Researcher: How can a small protein grip a surface where greasy side chains lie among charged ones, spread over both helix and strand? That is the problem at this site on a bacterial antibiotic biosynthesis monooxygenase.

The target sequence is: MQALIVVATIVAKAGAEQQVEHALQKLIAPTRMEAGCIQYVLHRDLDQPGVFVFIETWQSRELHAQHMQSAHLAEYGRSVSGLVESWDVKLLNSLA

The starting 64-residue minibinder is: SEYLLDLLFKKVFKYSPFFSGKKGVALMEYLEKKVKSLSEEDAEKFAKEFIAFMEEYREKKRKQ

Predicted starting complex, target first:
Amino acid sequence: MQALIVVATIVAKAGAEQQVEHALQKLIAPTRMEAGCIQYVLHRDLDQPGVFVFIETWQSRELHAQHMQSAHLAEYGRSVSGLVESWDVKLLNSLA
Amino acid sequence: SEYLLDLLFKKVFKYSPFFSGKKGVALMEYLEKKVKSLSEEDAEKFAKEFIAFMEEYREKKRKQ
Repeated sequence: MQALIVVATIVAKAGAEQQVEHALQKLIAPTRMEAGCIQYVLHRDLDQPGVFVFIETWQSRELHAQHMQSAHLAEYGRSVSGLVESWDVKLLNSLA
Repeated sequence: SEYLLDLLFKKVFKYSPFFSGKKGVALMEYLEKKVKSLSEEDAEKFAKEFIAFMEEYREKKRKQ
């Protein structure tokens, strides 16, 4: 069985860094309670204020897809409307 | 409405490999404005049509 690794990067607009950080932090508890969530950890870039990274491990791509359709993620999306510059999600297999 | 917007955002996030970056943000902002500009009935029709479009678009991009 191979776990899915996910790296999600969120870039807040200038001036919205703390608002976006707080919104991302609210995702942690409900996401960790989802089926298939093995690891879900929020990080902040050391040099770029407002750049945040989730490093995640999921049991499967399907369970991560259910997370991407969750109510708490949709609520997050509404709560940061107009505050995010960009977001990106990479779904990865570990090679080592 | 909040319900319809949640449904649309779930679809954008579900297909995030195809709808991320600055384009993903622009899409989410467009969908919010569109839903808010319509009656509930018209917003529901729009949402269903958009979801069908996203399913078709994703299938096309996967084959390319």

Modeller: All structures and binding outcomes here are computed, not measured. Initially, the binder's first helix lies against target Gln69, Ala74 and Arg78, with binder Phe13 reaching target Met68, Leu73 and Trp87. The following loop and second helix meet the target strand around Trp87.

Researcher: Do E2Y, D6F and V25F together improve the binder's affinity?

Modeller: No, predicted affinity drops, so the start remains the running best. Binder Glu2 and Asp6 originally form salt bridges with target Arg78, while binder Val25 rests against target Val84 and Ser86. The variant cannot be placed reliably. Losing both acids may hurt, but no substitution is isolated.

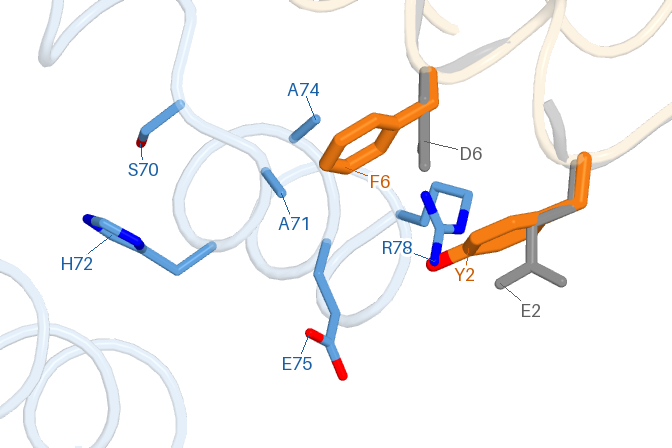
D6F and E2Y are overlaid on the earlier pose, with old side chains gray, new ones orange and target residues, including Ala74, Glu75 and Arg78, blue. Only one of the repeated predictions is pictured each time, with dashes for its possible hydrogen bonds; a bond that most other predictions lack is treated as absent in the text.

Researcher: Does S16H compromise recognition of the target?

Modeller: No, predicted recognition improves, and this becomes the running best. In the binder's loop, Ser16 touches target Trp87 and Val89. Histidine keeps those contacts and also reaches target Met68 and Leu91, so its ring probably covers a hydrophobic patch that serine is too small to span.

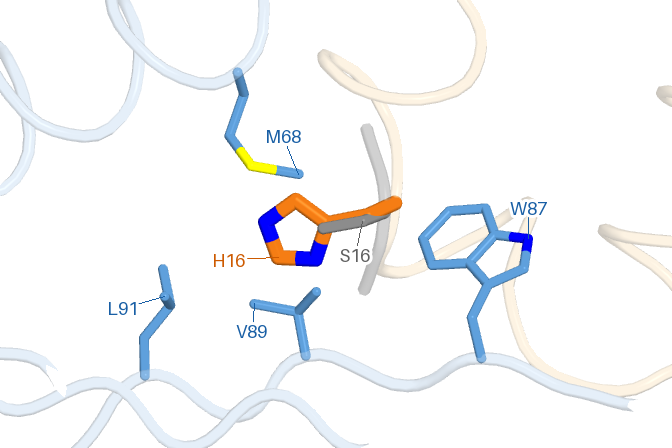
S16H is shown with target Met68, Trp87, Val89 and Leu91.

Researcher: Does F9N with V25K improve or worsen binding?

Modeller: It greatly worsens predicted binding, and neither is kept. Binder Phe9 lies along the target helix at Ala74, Gly77 and Arg78, and binder Val25 sits by the strand. No dependable pose emerges, but making both side chains polar plausibly spoils their packing.

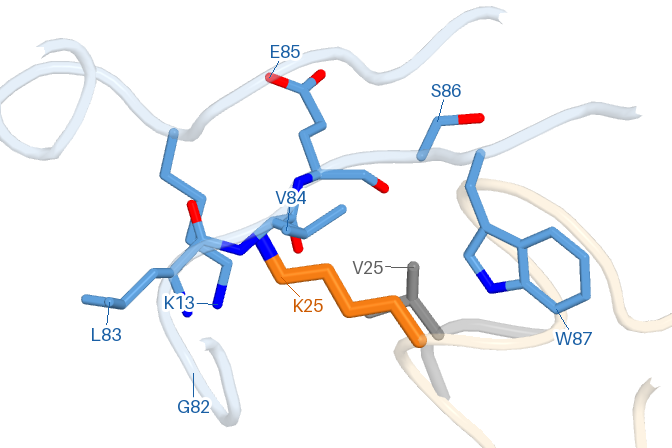
V25K is overlaid on the earlier pose near target Lys13, Val84, Glu85 and Ser86.

Researcher: Does F9V raise affinity?

Modeller: No, modelled affinity falls, so Phe9 stays. The bound arrangement is uncertain. Valine is still hydrophobic, but its short, branched side chain probably cannot cover target Ala74, Gly77 and Arg78 as a flat ring does.

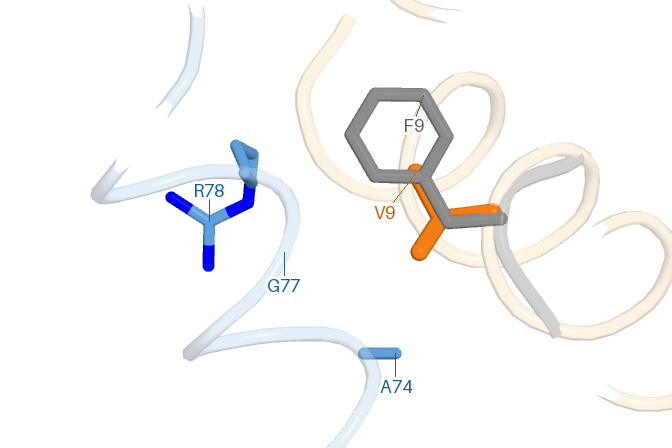
F9V is shown beside target Ala74, Gly77 and Arg78.

Researcher: Is recognition compromised by H16Q?

Modeller: Yes, it is predicted to suffer, and His16 stays. Glutamine still touches target Trp87 and Val89 but loses Met68 and Leu91. A flexible polar amide seems a poorer match for this patch than the histidine ring.

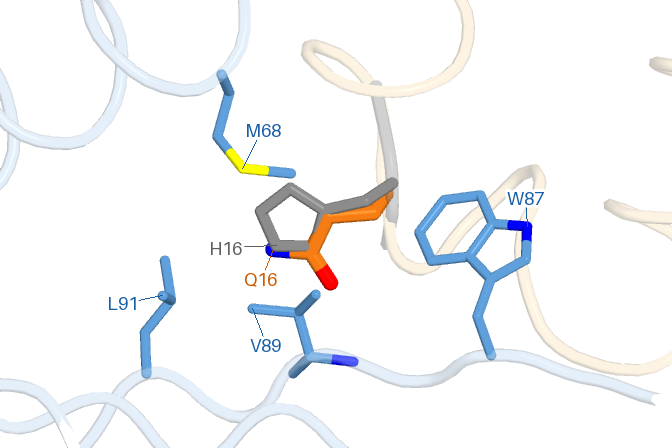
H16Q appears among target Met68, Trp87, Val89 and Leu91.

Researcher: Do F13Y and G21S help or harm binding?

Modeller: They harm predicted binding severely and are discarded. Binder Phe13 nestles against target Met68, Leu73 and Trp87, and Gly21 in the binder's loop makes a backbone hydrogen bond to that tryptophan's backbone. The variant has no trustworthy pose. A hydroxyl might be costly among nonpolar groups, or serine might crowd the backbone pairing.

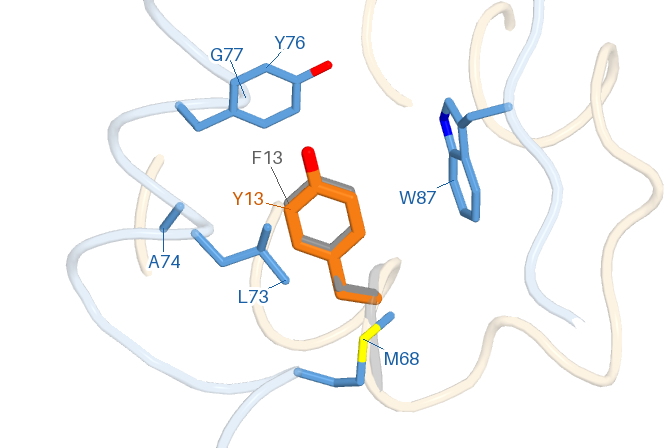
F13Y is shown with target Met68, Leu73 and Trp87.

Researcher: Can you tell me whether D6I improves affinity?

Modeller: It does not: predicted affinity drops sharply, so Asp6 stays. This residue in the binder's first helix touches target Ala74 and pairs with target Arg78. Isoleucine cannot form that salt bridge, a likely reason for the loss, although its own placement is unresolved.

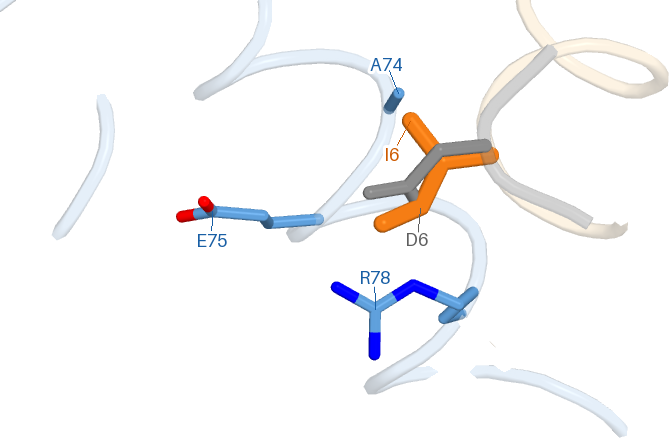
D6I is overlaid on the earlier pose beside target Ala74, Glu75 and Arg78.

Researcher: Does V25K alone compromise recognition?

Modeller: Yes, modelled recognition deteriorates badly even with binder Phe9 intact, and Val25 stays. Valine fits against target Val84 and Ser86, whereas lysine yields no reliable complex. A long, charged chain may suit that spot poorly, and nearby target Lys13 could repel it.

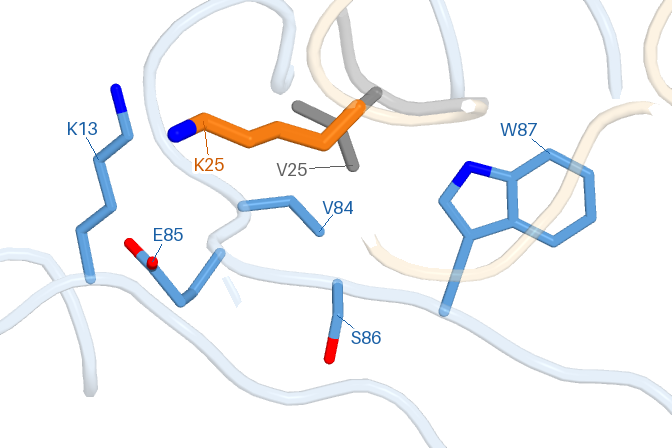
V25K appears near target Lys13, Val84, Glu85 and Ser86.

Researcher: Is binding better or worse with D6K and V25Y?

Modeller: Far worse in the prediction, so the running best stands. Lysine replaces the acid paired with target Arg78, and tyrosine adds bulk where valine meets target Val84 and Ser86. Repulsion and crowding are both plausible, but the pose is uncertain and their effects cannot be separated.

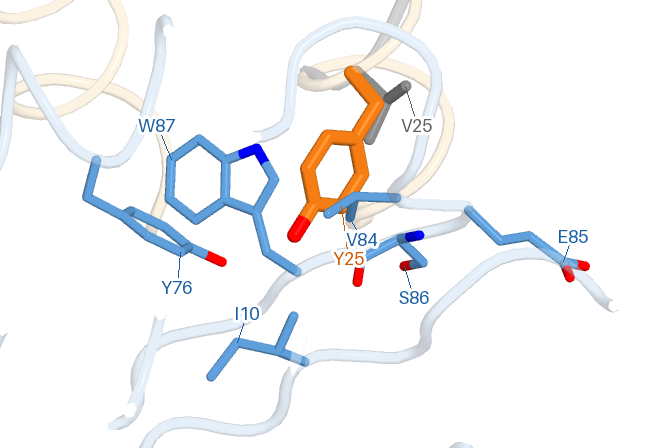
V25Y is overlaid on the earlier pose near target Val84, Ser86 and Trp87.

Researcher: Do E2D, K10S and G24Y increase affinity?

Modeller: No, computed affinity falls steeply, and the design is set aside. Beforehand, binder Glu2 pairs with target Arg78, binder Lys10 lies against target Gln69 and Ala74, and binder Gly24 grazes target Trp87. The new contacts are unclear. Serine may give up packing, or tyrosine may not fit in glycine's place on the second helix.

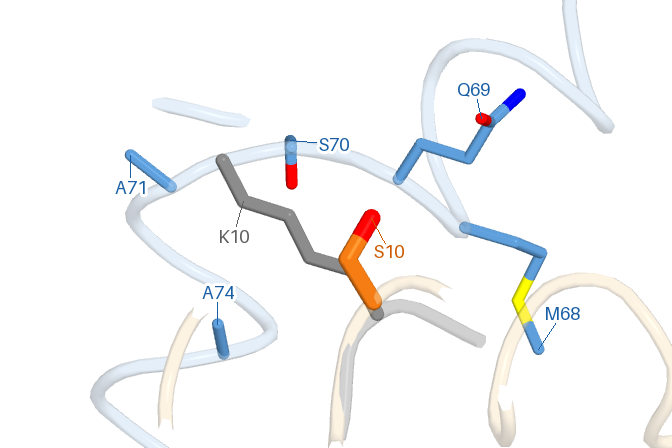
K10S is shown near target Gln69, Ser70 and Ala74.

Researcher: Does E2D by itself impair recognition?

Modeller: No, predicted recognition improves, and Asp2 joins His16 in the running best. Both acids touch target Arg78 and form a salt bridge with it, so the contacts do not explain the gain. The result does suggest that K10S, G24Y or both drive the previous loss.

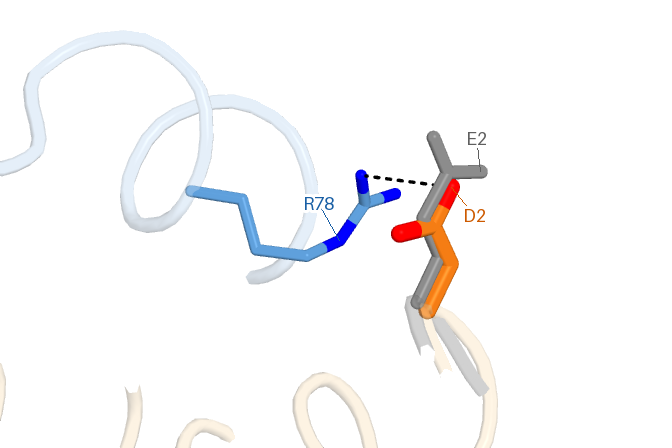
E2D is shown with target Arg78.

Researcher: Do D2S, K10H and F13Y improve or worsen binding?

Modeller: They worsen modelled binding greatly, and none is kept. Binder Ser2 loses the salt bridge and only brushes target Arg78. Binder His10 hydrogen-bonds to the backbone of target Gln69 and Ser70, but positions 9 and 10 both lose target Ala74. Binder Tyr13 keeps phenylalanine's neighbours. The missing charge pair, reduced packing or added hydroxyl could each contribute.

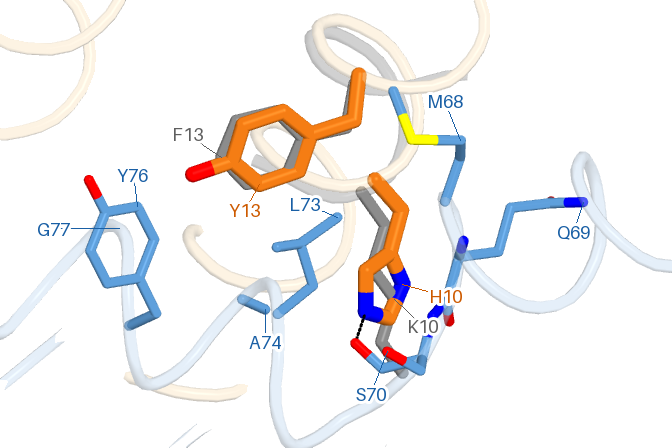
F13Y and K10H appear with target Met68, Gln69, Ser70, Leu73 and Ala74.

Researcher: Does F9Y improve affinity for the target?

Modeller: No, predicted affinity is about steady, and the running best keeps Phe9. Tyrosine still covers target Gly77 and Arg78 but loses Ala74, while binder Val25 loses contact with target Glu85. Given the result with valine at position 9, the ring seems to be what matters there.

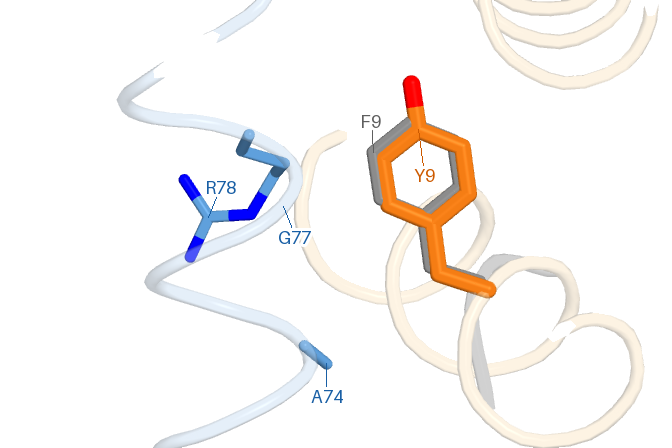
F9Y appears beside target Ala74, Gly77 and Arg78.

Researcher: Do H16S and E32D compromise recognition?

Modeller: Yes, predicted recognition is much poorer, so both are dropped. Binder Ser16 retains target Trp87 but loses Met68, Val89 and Leu91. On the binder's second helix, Asp32 preserves glutamate's hydrogen bond to target Ser81. That points toward the loop substitution without isolating it.

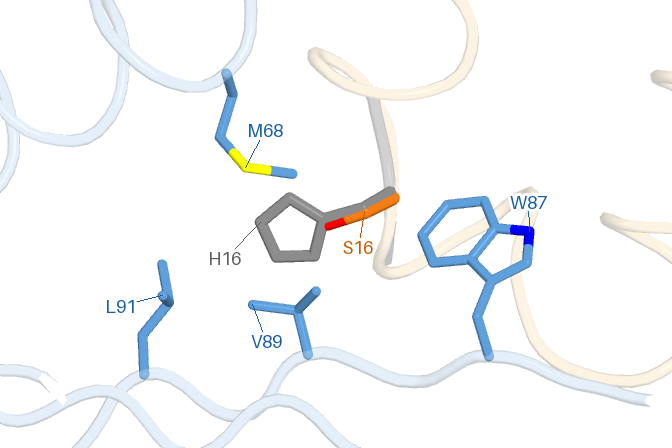
H16S is shown with target Met68, Trp87, Val89 and Leu91.

Researcher: Do D2E, H16S and F50M strengthen or weaken binding?

Modeller: They weaken predicted binding greatly, leaving the running best unchanged. Binder Glu2 still pairs with target Arg78, Ser16 again touches only target Trp87, and binder Val25 loses target Glu85. Position 50, in the binder's third helix, has no stable target contact either way. Undoing both earlier gains probably explains much of the loss.

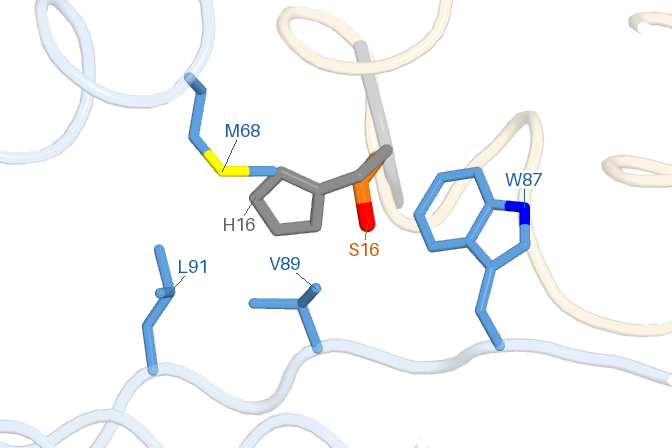
H16S appears against target Met68, Trp87, Val89 and Leu91.

Researcher: Does affinity improve with F9Y, P17E and E49G?

Modeller: Yes, predicted affinity improves, and all three enter the running best. Binder Tyr9 again keeps target Gly77 and Arg78 while losing Ala74. In the loop, Glu17 just brushes target Arg61, whereas proline has no lasting contact. Position 49 in the third helix makes none before or after. Since F9Y alone looks neutral, the other substitutions probably contribute, perhaps through charge attraction or flexibility, but the contacts leave this open.

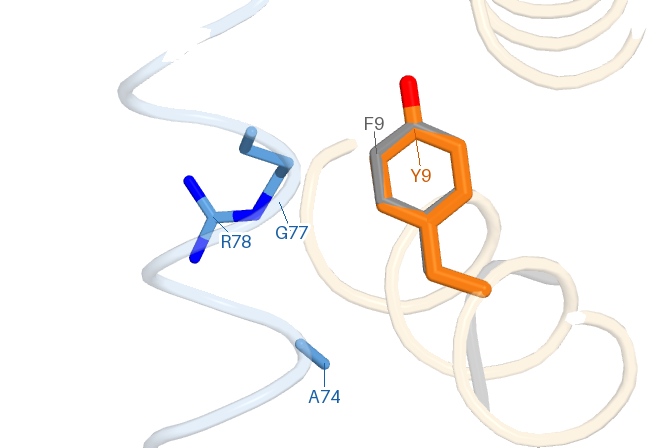
F9Y is shown against target Ala74, Gly77 and Arg78.

Researcher: Is recognition compromised by Y9F, H16Q and S20G?

Modeller: Yes, modelled recognition suffers heavily, and none is retained. Binder Phe9 regains target Ala74, but Gln16 loses target Leu91 and Gly20 scarcely reaches target Trp87, on which serine rests. Binder Lys22 also loses its packing and salt bridge with target Glu85 and a backbone hydrogen bond to target Ser86. The loop substitutions may loosen this whole stretch.

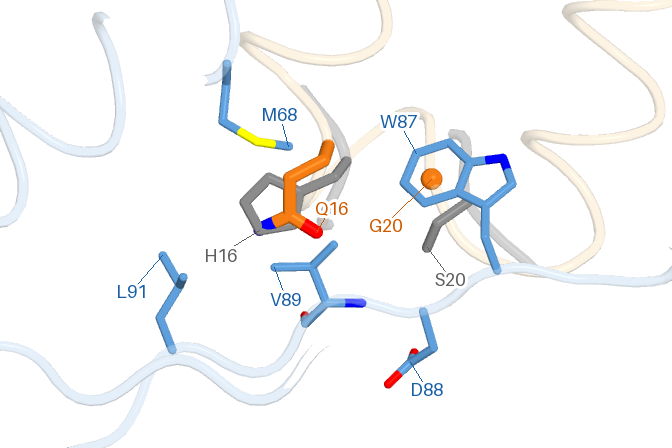
H16Q and S20G appear with target Met68, Trp87, Asp88, Val89 and Leu91.

Researcher: Do K11E and R58Y improve or worsen binding?

Modeller: They improve predicted binding, and both are carried forward. Neither position, in the binder's first and third helices respectively, contacts the target consistently before or after. Elsewhere, binder Tyr9 gains target Ala74, and binder Ser20 trades target Trp87 for packing and a hydrogen bond with target Asp88. Binder Asp6 loses packing against target Arg78 but keeps the salt bridge, and binder Lys22 loses its hydrogen bond to target Ser86. The benefit seems indirect, and these mixed shifts do not clearly explain it.

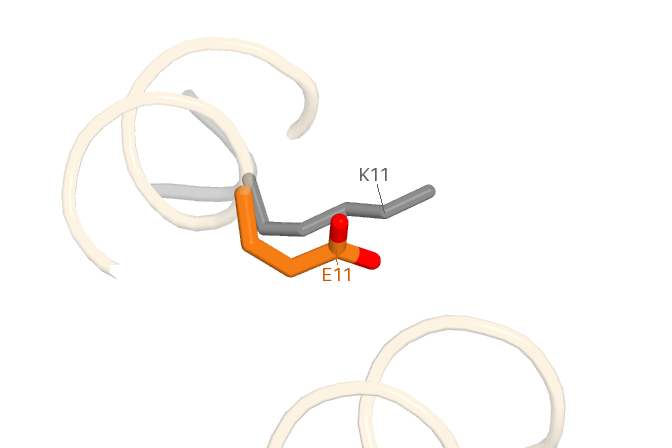
K11E is shown with no target residue close enough to draw.

Researcher: Which design is best overall?

Modeller: The one carrying E2D, F9Y, K11E, S16H, P17E, E49G and R58Y. It is predicted to bind far better than the start, with a confidently modelled interface.

Its sequence is: SDYLLDLLYKEVFKYHEFFSGKKGVALMEYLEKKVKSLSEEDAEKFAKGFIAFMEEYYEKKRKQ

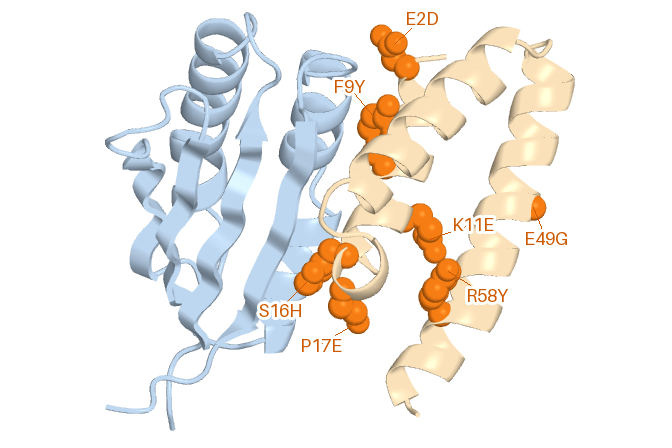
The final complex shows the target in pale blue and the binder in pale orange, with side chains that differ from the start as orange spheres.

Researcher: What does this target want from a binder?

Modeller: Along the target helix, the predictions favor acids at binder positions 2 and 6 to pair with target Arg78, with aspartate preferred over glutamate at 2. They also favor phenylalanine or tyrosine at 9, lying over target Gly77. Toward the strand, they favor histidine at 16, spanning target Met68, Trp87, Val89 and Leu91, and compact, nonpolar valine at 25.

Binder Lys10, Phe13, Ser20, Gly21 and Gly24 look worth preserving, though the evidence comes only from combined substitutions. The predictions argue against removing the acid at 6, giving up the ring at 9, using serine or glutamine at 16, or placing lysine, and possibly a bulky aromatic, at 25.